# Replacements in an antibody Fv against a Kaistia PH domain-containing protein

The target is a PH domain-containing protein from Kaistia.

Target sequence: MDVLELLGALHNALQAGASVDDTESWMQAFGAIRREIEADPKSDKYDIETLDVLAGKLATLIAELEAGRPEPDFKPARTWVAALGAAVHRRRS

Starting Fv, numbered sequentially along each chain: VH: QVQLVQSGAEVKKPGSSVKVSCKASGYDFKFRAMHWVRQAPGQGLEWIGYILPAVGVTEYNQKFKDKATITADESTNTAYMELSSLRSEDTAVYYCARLSYRNAYWGQGTLVTVSS VL: DIQMTQSPSTLSASVGDRVTITCSASSSDINVHWYQQKPGKAPKLLIYTNTKLKSGVPARFSGSGSGTEFTLTISSLQPDDFATYYCHQFYELISTFGQGTKVEVK

Predicted structure:
Amino acid sequence: MDVLELLGALHNALQAGASVDDTESWMQAFGAIRREIEADPKSDKYDIETLDVLAGKLATLIAELEAGRPEPDFKPARTWVAALGAAVHRRRS
Amino acid sequence: QVQLVQSGAEVKKPGSSVKVSCKASGYDFKFRAMHWVRQAPGQGLEWIGYILPAVGVTEYNQKFKDKATITADESTNTAYMELSSLRSEDTAVYYCARLSYRNAYWGQGTLVTVSS
Amino acid sequence: DIQMTQSPSTLSASVGDRVTITCSASSSDINVHWYQQKPGKAPKLLIYTNTKLKSGVPARFSGSGSGTEFTLTISSLQPDDFATYYCHQFYELISTFGQGTKVEVK
Repeated sequence: MDVLELLGALHNALQAGASVDDTESWMQAFGAIRREIEADPKSDKYDIETLDVLAGKLATLIAELEAGRPEPDFKPARTWVAALGAAVHRRRS
Repeated sequence: QVQLVQSGAEVKKPGSSVKVSCKASGYDFKFRAMHWVRQAPGQGLEWIGYILPAVGVTEYNQKFKDKATITADESTNTAYMELSSLRSEDTAVYYCARLSYRNAYWGQGTLVTVSS
Repeated sequence: DIQMTQSPSTLSASVGDRVTITCSASSSDINVHWYQQKPGKAPKLLIYTNTKLKSGVPARFSGSGSGTEFTLTISSLQPDDFATYYCHQFYELISTFGQGTKVEVK
């Protein structure tokens, strides 16, 4: 699956109503995205830094779900998935 | 069933380092956070940090940011915590734990003694 | 950081006593979990999400509270209940434990 398709799918999955049961599929998608970006010779420092920030936001969201927080905050992870997608899209055009 | 088995007790001199291991079984290691918690003699529990291996993220209690380094080896299902620049105040039992809101699985603890 | 303050630090009690341990949080909108620890052993989860009893934990244990104030109650203390108890929270990425309450024989 293309990295932009993986990013789109992850963005759509990171929505209110998701549960701790969904988190494994998120981590699998992120792992695939990371592998594609790290393997791409056109990836730059911004792409890698954005990937690292997204990893942190995703881990925070997962920790909130594992802790049973009543209203987990999906916005930071969603925002950084979109930012990474925009960066990848720009670099390919 | 979930099991967390830690490495054995260590006696260390001040200024040295130590690396404690925690081997996990009974669940998919890389998709669950592994926490580290310490307990000094006669004292309470202090959270050190966690690693989430599948995402490659570690988070630390600010108190331990310059003291502890948490890593994981997914091929052996083993988490590690390295303590640097050991002082006598670092003498404690160190636990690995898989913590969630309704389940807790703890390793047996590793005593690290720092004495001159 | 969220601070979790337990009271009392030490409690002397006899078998059959009603024991109440309190935990105050420096911030609201958290859930509190309660652990029991005996010497030389890892902590054991008793109560999760303020009030929910972990499977296999005797019914004499109960939890209550919300906001910033939480309690663990043992309705009739048994010999097996002499231990140290900790409250615990996860919110804000930093896991925080109370300093502990040792319940010991009077």

All structures and binding effects described here are computed, not measured.

## Heavy-chain L52→V

With heavy-chain L52→V installed, the Fv is predicted to be a far inferior binder. In CDR-H2, L52 rests against target M27, A59 and I62. Valine is shorter and may fail to reach this hydrophobic patch, although the variant yields no reliable pose to confirm that.

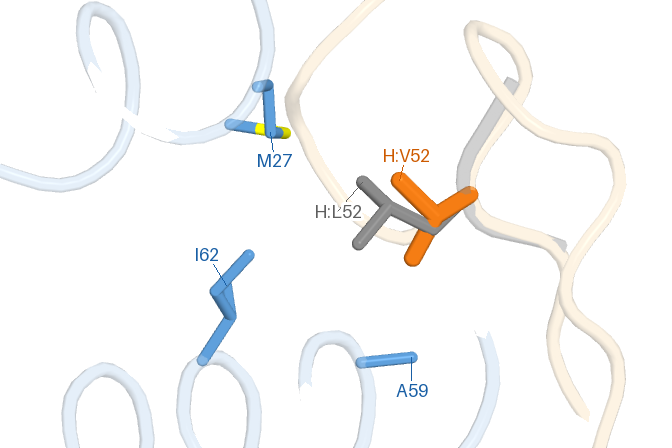
Heavy-chain L52→V is overlaid on the parent pose, with the old side chain gray, the new one orange, and target M27, A59 and I62 blue. The close-ups each come from a single predicted structure, whose polar contacts are dashed; the description keeps to bonds found in a majority of the models.

## Heavy-chain F31→R + Y50→V + G56→Q

Versus the parent sequence, heavy-chain F31→R + Y50→V + G56→Q is predicted to bind far worse. F31 in CDR-H1 lies against target E24, M27 and Q28, whereas Y50 and G56 in CDR-H2 only graze target A59 and R34, respectively. Losing the F31 ring is a plausible cause, but the variant cannot be placed reliably and the three effects are not separated.

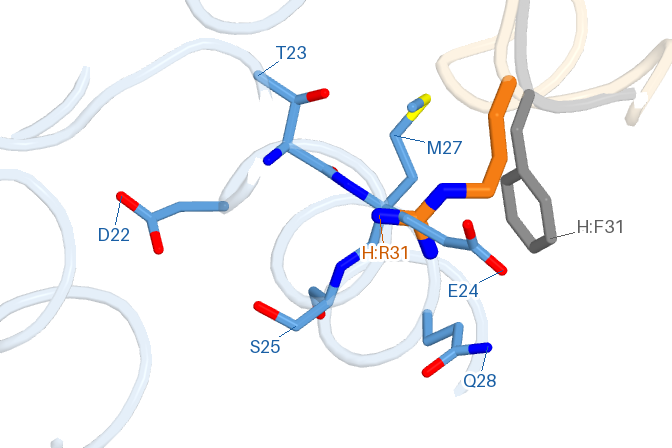
Heavy-chain F31→R is overlaid on the parent pose near target E24, M27 and Q28.

## Heavy-chain F31→L

The replacement heavy-chain F31→L makes the predicted hold on the target much looser. Leucine remains hydrophobic, yet no dependable pose emerges. The surface formed by target E24, M27 and Q28 may need a flat ring that a branched side chain cannot imitate.

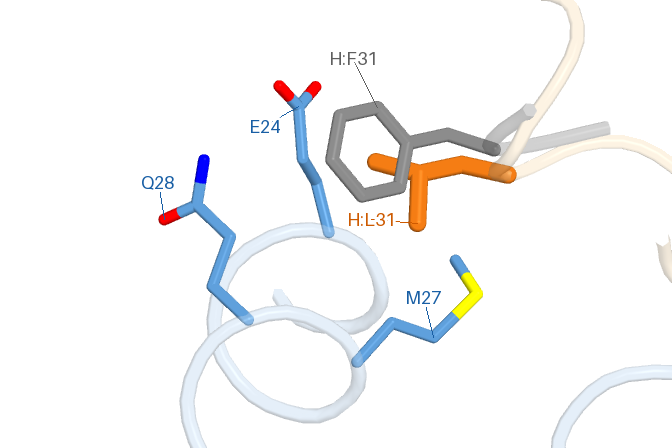
Heavy-chain F31→L is superimposed on the parent pose beside target E24, M27 and Q28.

## Heavy-chain V55→L

The finding for heavy-chain V55→L is that predicted binding improves. In CDR-H2, V55 contacts target M27, F30 and A55, and its backbone hydrogen-bonds to target R34. Leucine keeps M27 and F30, gives up the A55 contact and that bond, and reaches target L58 and A59. Its extra length probably fills the hydrophobic space between these helical segments more completely. This variant becomes the parent sequence.

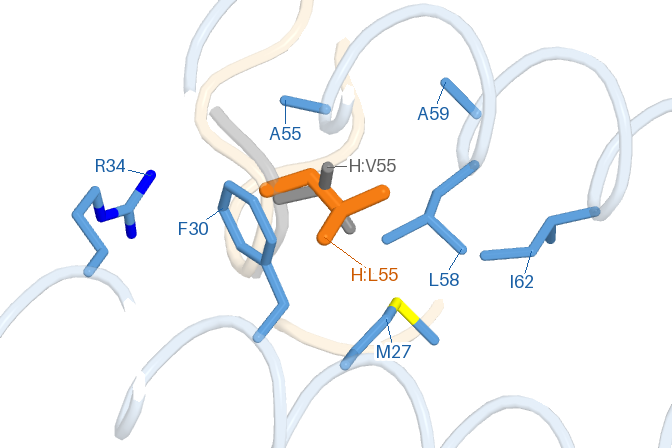
Heavy-chain V55→L is shown among target M27, F30, R34, A55, L58, A59 and I62.

## Heavy-chain F31→Y + S100→R + Y101→H

The predicted change in binding for heavy-chain F31→Y + S100→R + Y101→H is essentially none. Y31 preserves the contacts with target E24, M27 and Q28. In CDR-H3, S100 only skims target E66, and R100 is similarly marginal at target V20 and E66. H101 retains the backbone-to-backbone hydrogen bond with target E66 and the packing along E66, A67 and G68. It adds another bond to the E66 backbone, with no net gain for the variant. The parent sequence is retained.

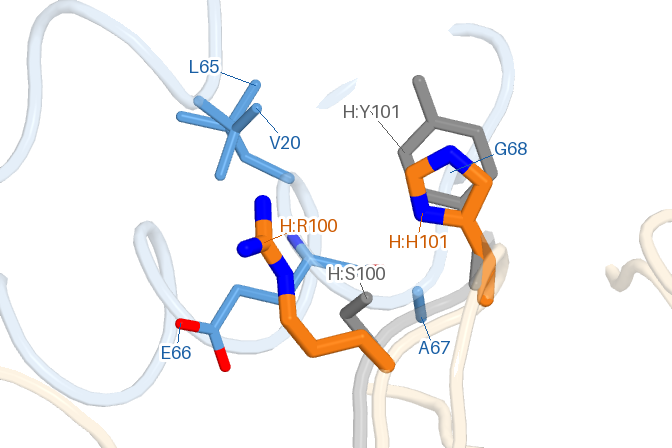
Heavy-chain Y101→H + S100→R appears with target V20, L65, E66, A67 and G68.

## Heavy-chain F31→Y + Y50→S + Y101→I

With heavy-chain F31→Y + Y50→S + Y101→I in place, the Fv is expected to be a much poorer binder. No trustworthy pose results. Because Y31 is tolerated in the preceding variant, suspicion falls on the other replacements. Isoleucine removes the ring lying along target E66, A67 and G68, while serine removes bulk that may support the binder's loops despite scarcely meeting target A59.

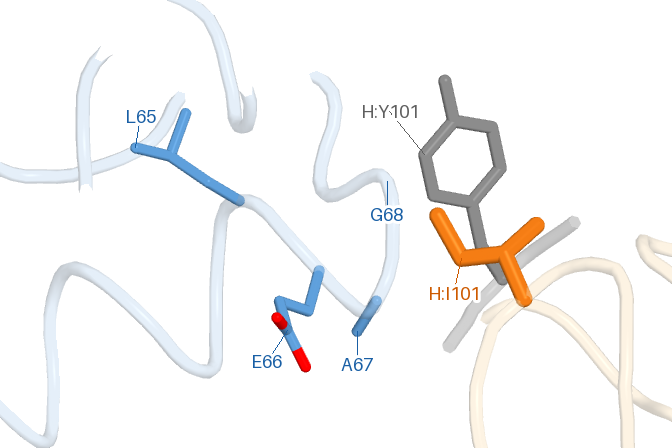
Heavy-chain Y101→I is shown beside target L65, E66, A67 and G68.

## Heavy-chain V57→I + light-chain D29→E + F90→Y

Relative to the parent sequence, heavy-chain V57→I + light-chain D29→E + F90→Y binds far worse in the prediction. Heavy-chain V57 sits against target A55 and A59, light-chain D29 forms a salt bridge with target R69, and light-chain F90 covers target A67. Each replacement is conservative but larger, so crowding against the alanines is possible. Without a reliable pose, the cause remains unresolved.

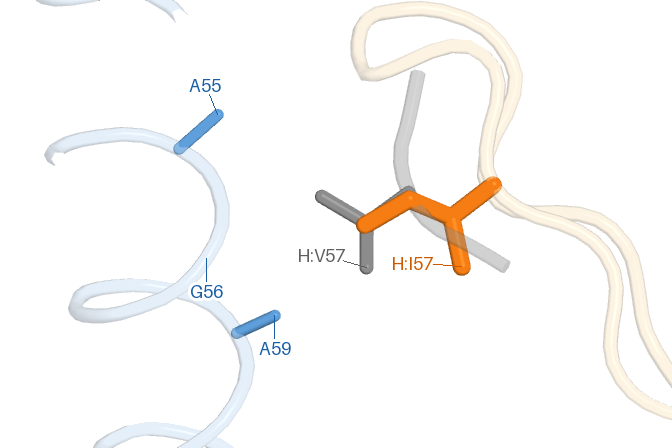
Heavy-chain V57→I appears with target A55, G56 and A59.

## Light-chain Y91→L

Light-chain Y91→L leaves the modelled hold neither tighter nor looser. In CDR-L3, Y91 both packs against target R69 and hydrogen-bonds to it. Leucine keeps only the packing, which suggests that the bond contributes little. The replacement is not carried forward.

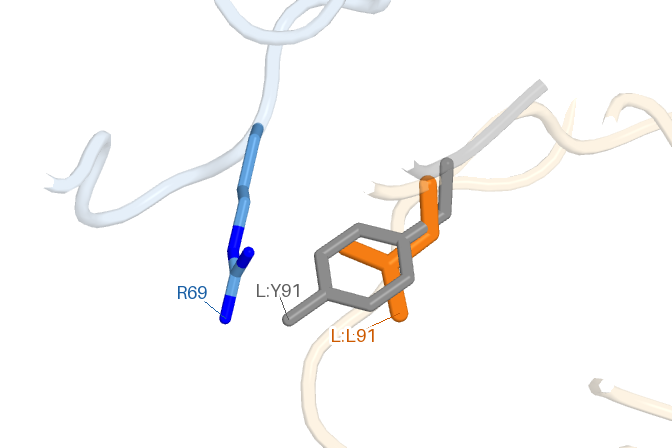
Light-chain Y91→L is shown next to target R69.

## Heavy-chain F31→R

The result for heavy-chain F31→R alone is that predicted binding deteriorates sharply. Arginine could in principle pair with target E24, but no credible pose forms. A flexible, charged side chain seems a poor substitute for a ring over target M27 and Q28. This replacement could by itself account for the loss in the earlier variant containing it.

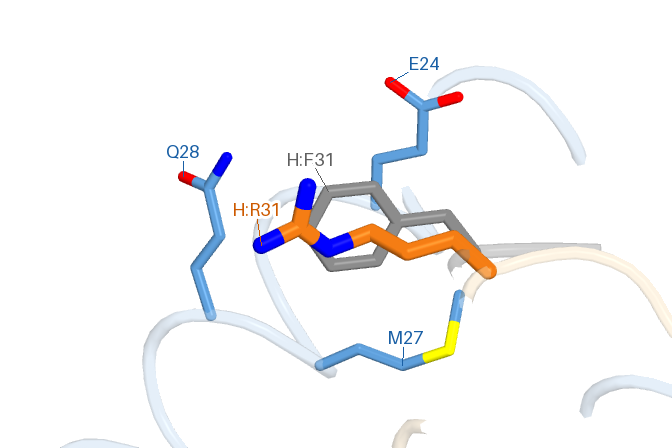
Heavy-chain F31→R appears beside target E24, M27 and Q28.

## Light-chain Y91→F

For light-chain Y91→F, the computed change in binding is negligible. The ring still lies against target R69 but loses its hydrogen bond, again suggesting a dispensable hydroxyl. Elsewhere, heavy-chain L52 loses its packing with target I62. The parent sequence keeps Y91.

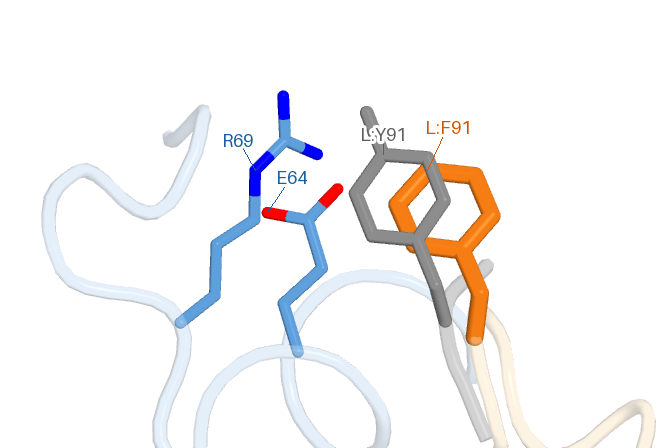
Light-chain Y91→F is shown with target E64 and R69.

## Heavy-chain L55→N + light-chain D29→S + F90→L

Carrying heavy-chain L55→N + light-chain D29→S + F90→L, the Fv is predicted to be an inferior binder. Polar heavy-chain N55 leaves target M27, F30, L58 and A59 for G56. Light-chain S29 loses the salt bridge to target R69, while L90 still meets target A67.

The pose also shifts. Heavy-chain F31 trades target E24 and Q28 for F30, heavy-chain D28 gains target M27 as L52 loses it, and heavy-chain K30 approaches the likewise positive target R34. Lost hydrophobic burial and lost charge pairing may both contribute. The variant is set aside.

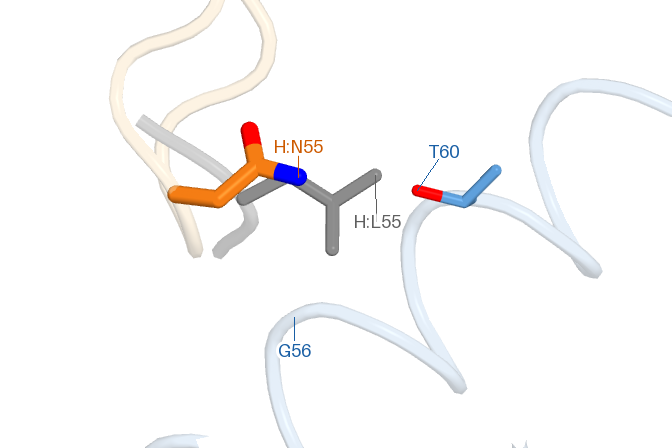
Heavy-chain L55→N is shown near target G56 and T60, with the parent overlaid on the new pose.

## Heavy-chain F31→W

Compared with the parent sequence, heavy-chain F31→W is expected to bind far worse. Tryptophan is aromatic, yet the variant has no dependable pose. Its double ring may be too large for the site at target E24, M27 and Q28, implying that size matters alongside flatness.

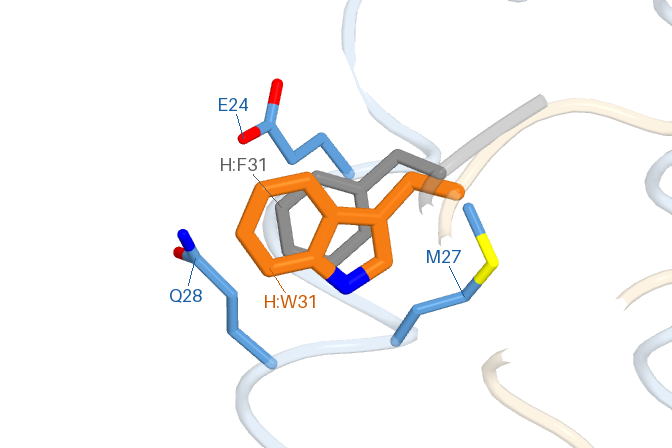
Heavy-chain F31→W appears with target E24, M27 and Q28.

## Heavy-chain L99→E + light-chain F90→K + L93→D

Heavy-chain L99→E + light-chain F90→K + L93→D greatly loosens the predicted hold. Heavy-chain L99 brushes target E66, light-chain F90 covers target A67, and light-chain L93 contacts target T60 and A63. All three become charged, and no reliable pose remains. Burying charges on this surface is probably costly, and target E64 and E66 may repel the new carboxylates.

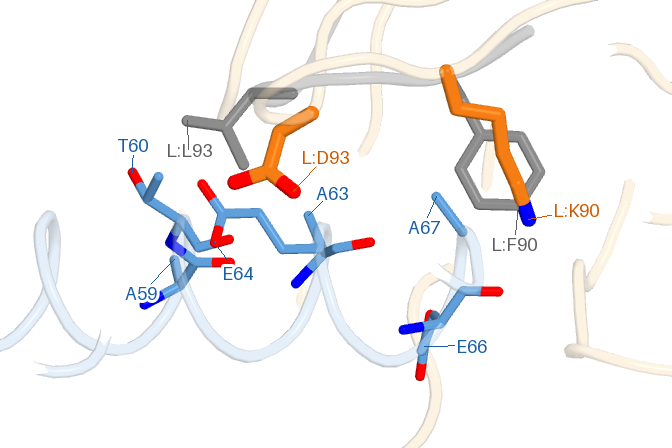
Light-chain L93→D + F90→K is overlaid on the parent pose near target T60, A63, E64, E66 and A67.

## Heavy-chain D28→E

The conclusion for heavy-chain D28→E is that predicted binding holds steady. Either residue at this CDR-H1 position places a negative charge near target E24, so any repulsion presumably persists. The parent sequence is unchanged.

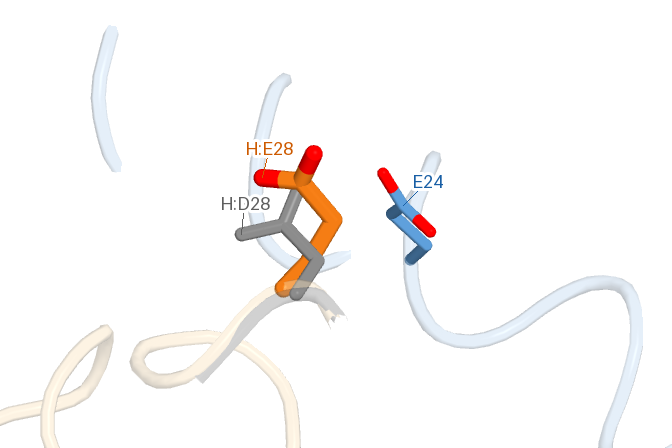
Heavy-chain D28→E is shown beside target E24.

## Heavy-chain F31→Y + R32→Y + light-chain L93→F

The predicted change in binding for heavy-chain F31→Y + R32→Y + light-chain L93→F is an increase. Heavy-chain Y31 maintains the packing against target E24, M27 and Q28. Heavy-chain R32 grazes target T23 and E66, and Y32 grazes only E66. Light-chain F93 meets target T60 and A63 more lightly than leucine does. These contacts do not explain the gain, and no single replacement can be credited. All three are carried forward.

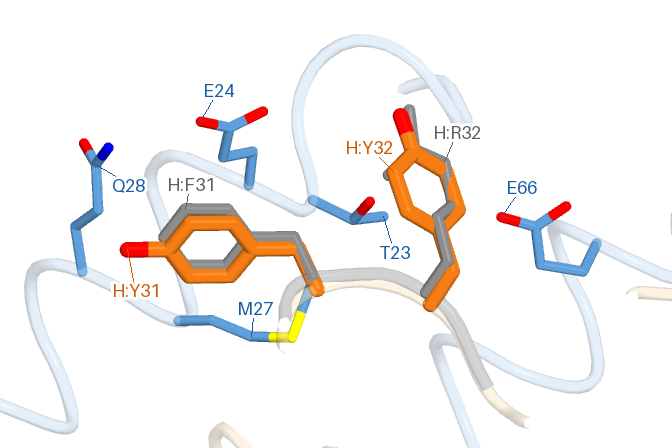
Heavy-chain F31→Y + R32→Y appears with target T23, E24, M27, Q28 and E66.

## Heavy-chain F31→Y + R32→Y + V55→L + light-chain L93→F

The best design combines these four replacements and is predicted, with a confidently modelled interface, to bind far better than the starting Fv.

Final sequence: VH: QVQLVQSGAEVKKPGSSVKVSCKASGYDFKYYAMHWVRQAPGQGLEWIGYILPALGVTEYNQKFKDKATITADESTNTAYMELSSLRSEDTAVYYCARLSYRNAYWGQGTLVTVSS VL: DIQMTQSPSTLSASVGDRVTITCSASSSDINVHWYQQKPGKAPKLLIYTNTKLKSGVPARFSGSGSGTEFTLTISSLQPDDFATYYCHQFYEFISTFGQGTKVEVK

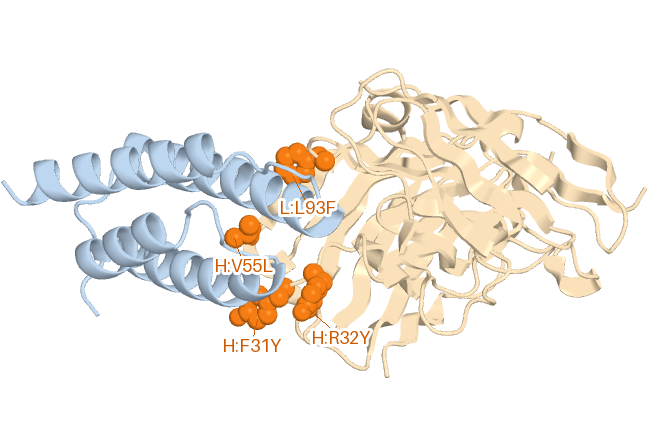
The final complex shows the target in pale blue and the binder in pale orange, with side chains that differ from the start as orange spheres.

## What the predictions favor

The predictions favor a hydrophobic core in which heavy-chain L52, A54, L55 and V57 cover the helical surface around target M27 and A59. Leucine outperforms valine at both 52 and 55. Heavy-chain position 31 suits a single aromatic ring, phenylalanine or tyrosine.

A second contact region spans target E66 to P70. Heavy-chain position 101 supplies a backbone hydrogen bond and a ring, with histidine tolerated in one combination. Light-chain F90 covers target A67 and light-chain D29 pairs with target R69, although neither is varied alone. Light-chain position 91 accepts tyrosine, phenylalanine or leucine. The final model also has polar links of untested value, from heavy-chain S100 and R102 to target E66 and D21, respectively, and from light-chain N31 to the target G68 backbone.

The predictions disfavor valine at heavy-chain 52 and leucine, arginine or tryptophan at heavy-chain 31. Less certainly, because the evidence comes from combined replacements, they also disfavor a polar residue at heavy-chain 55 and charges at heavy-chain 99 or light-chain 90 and 93.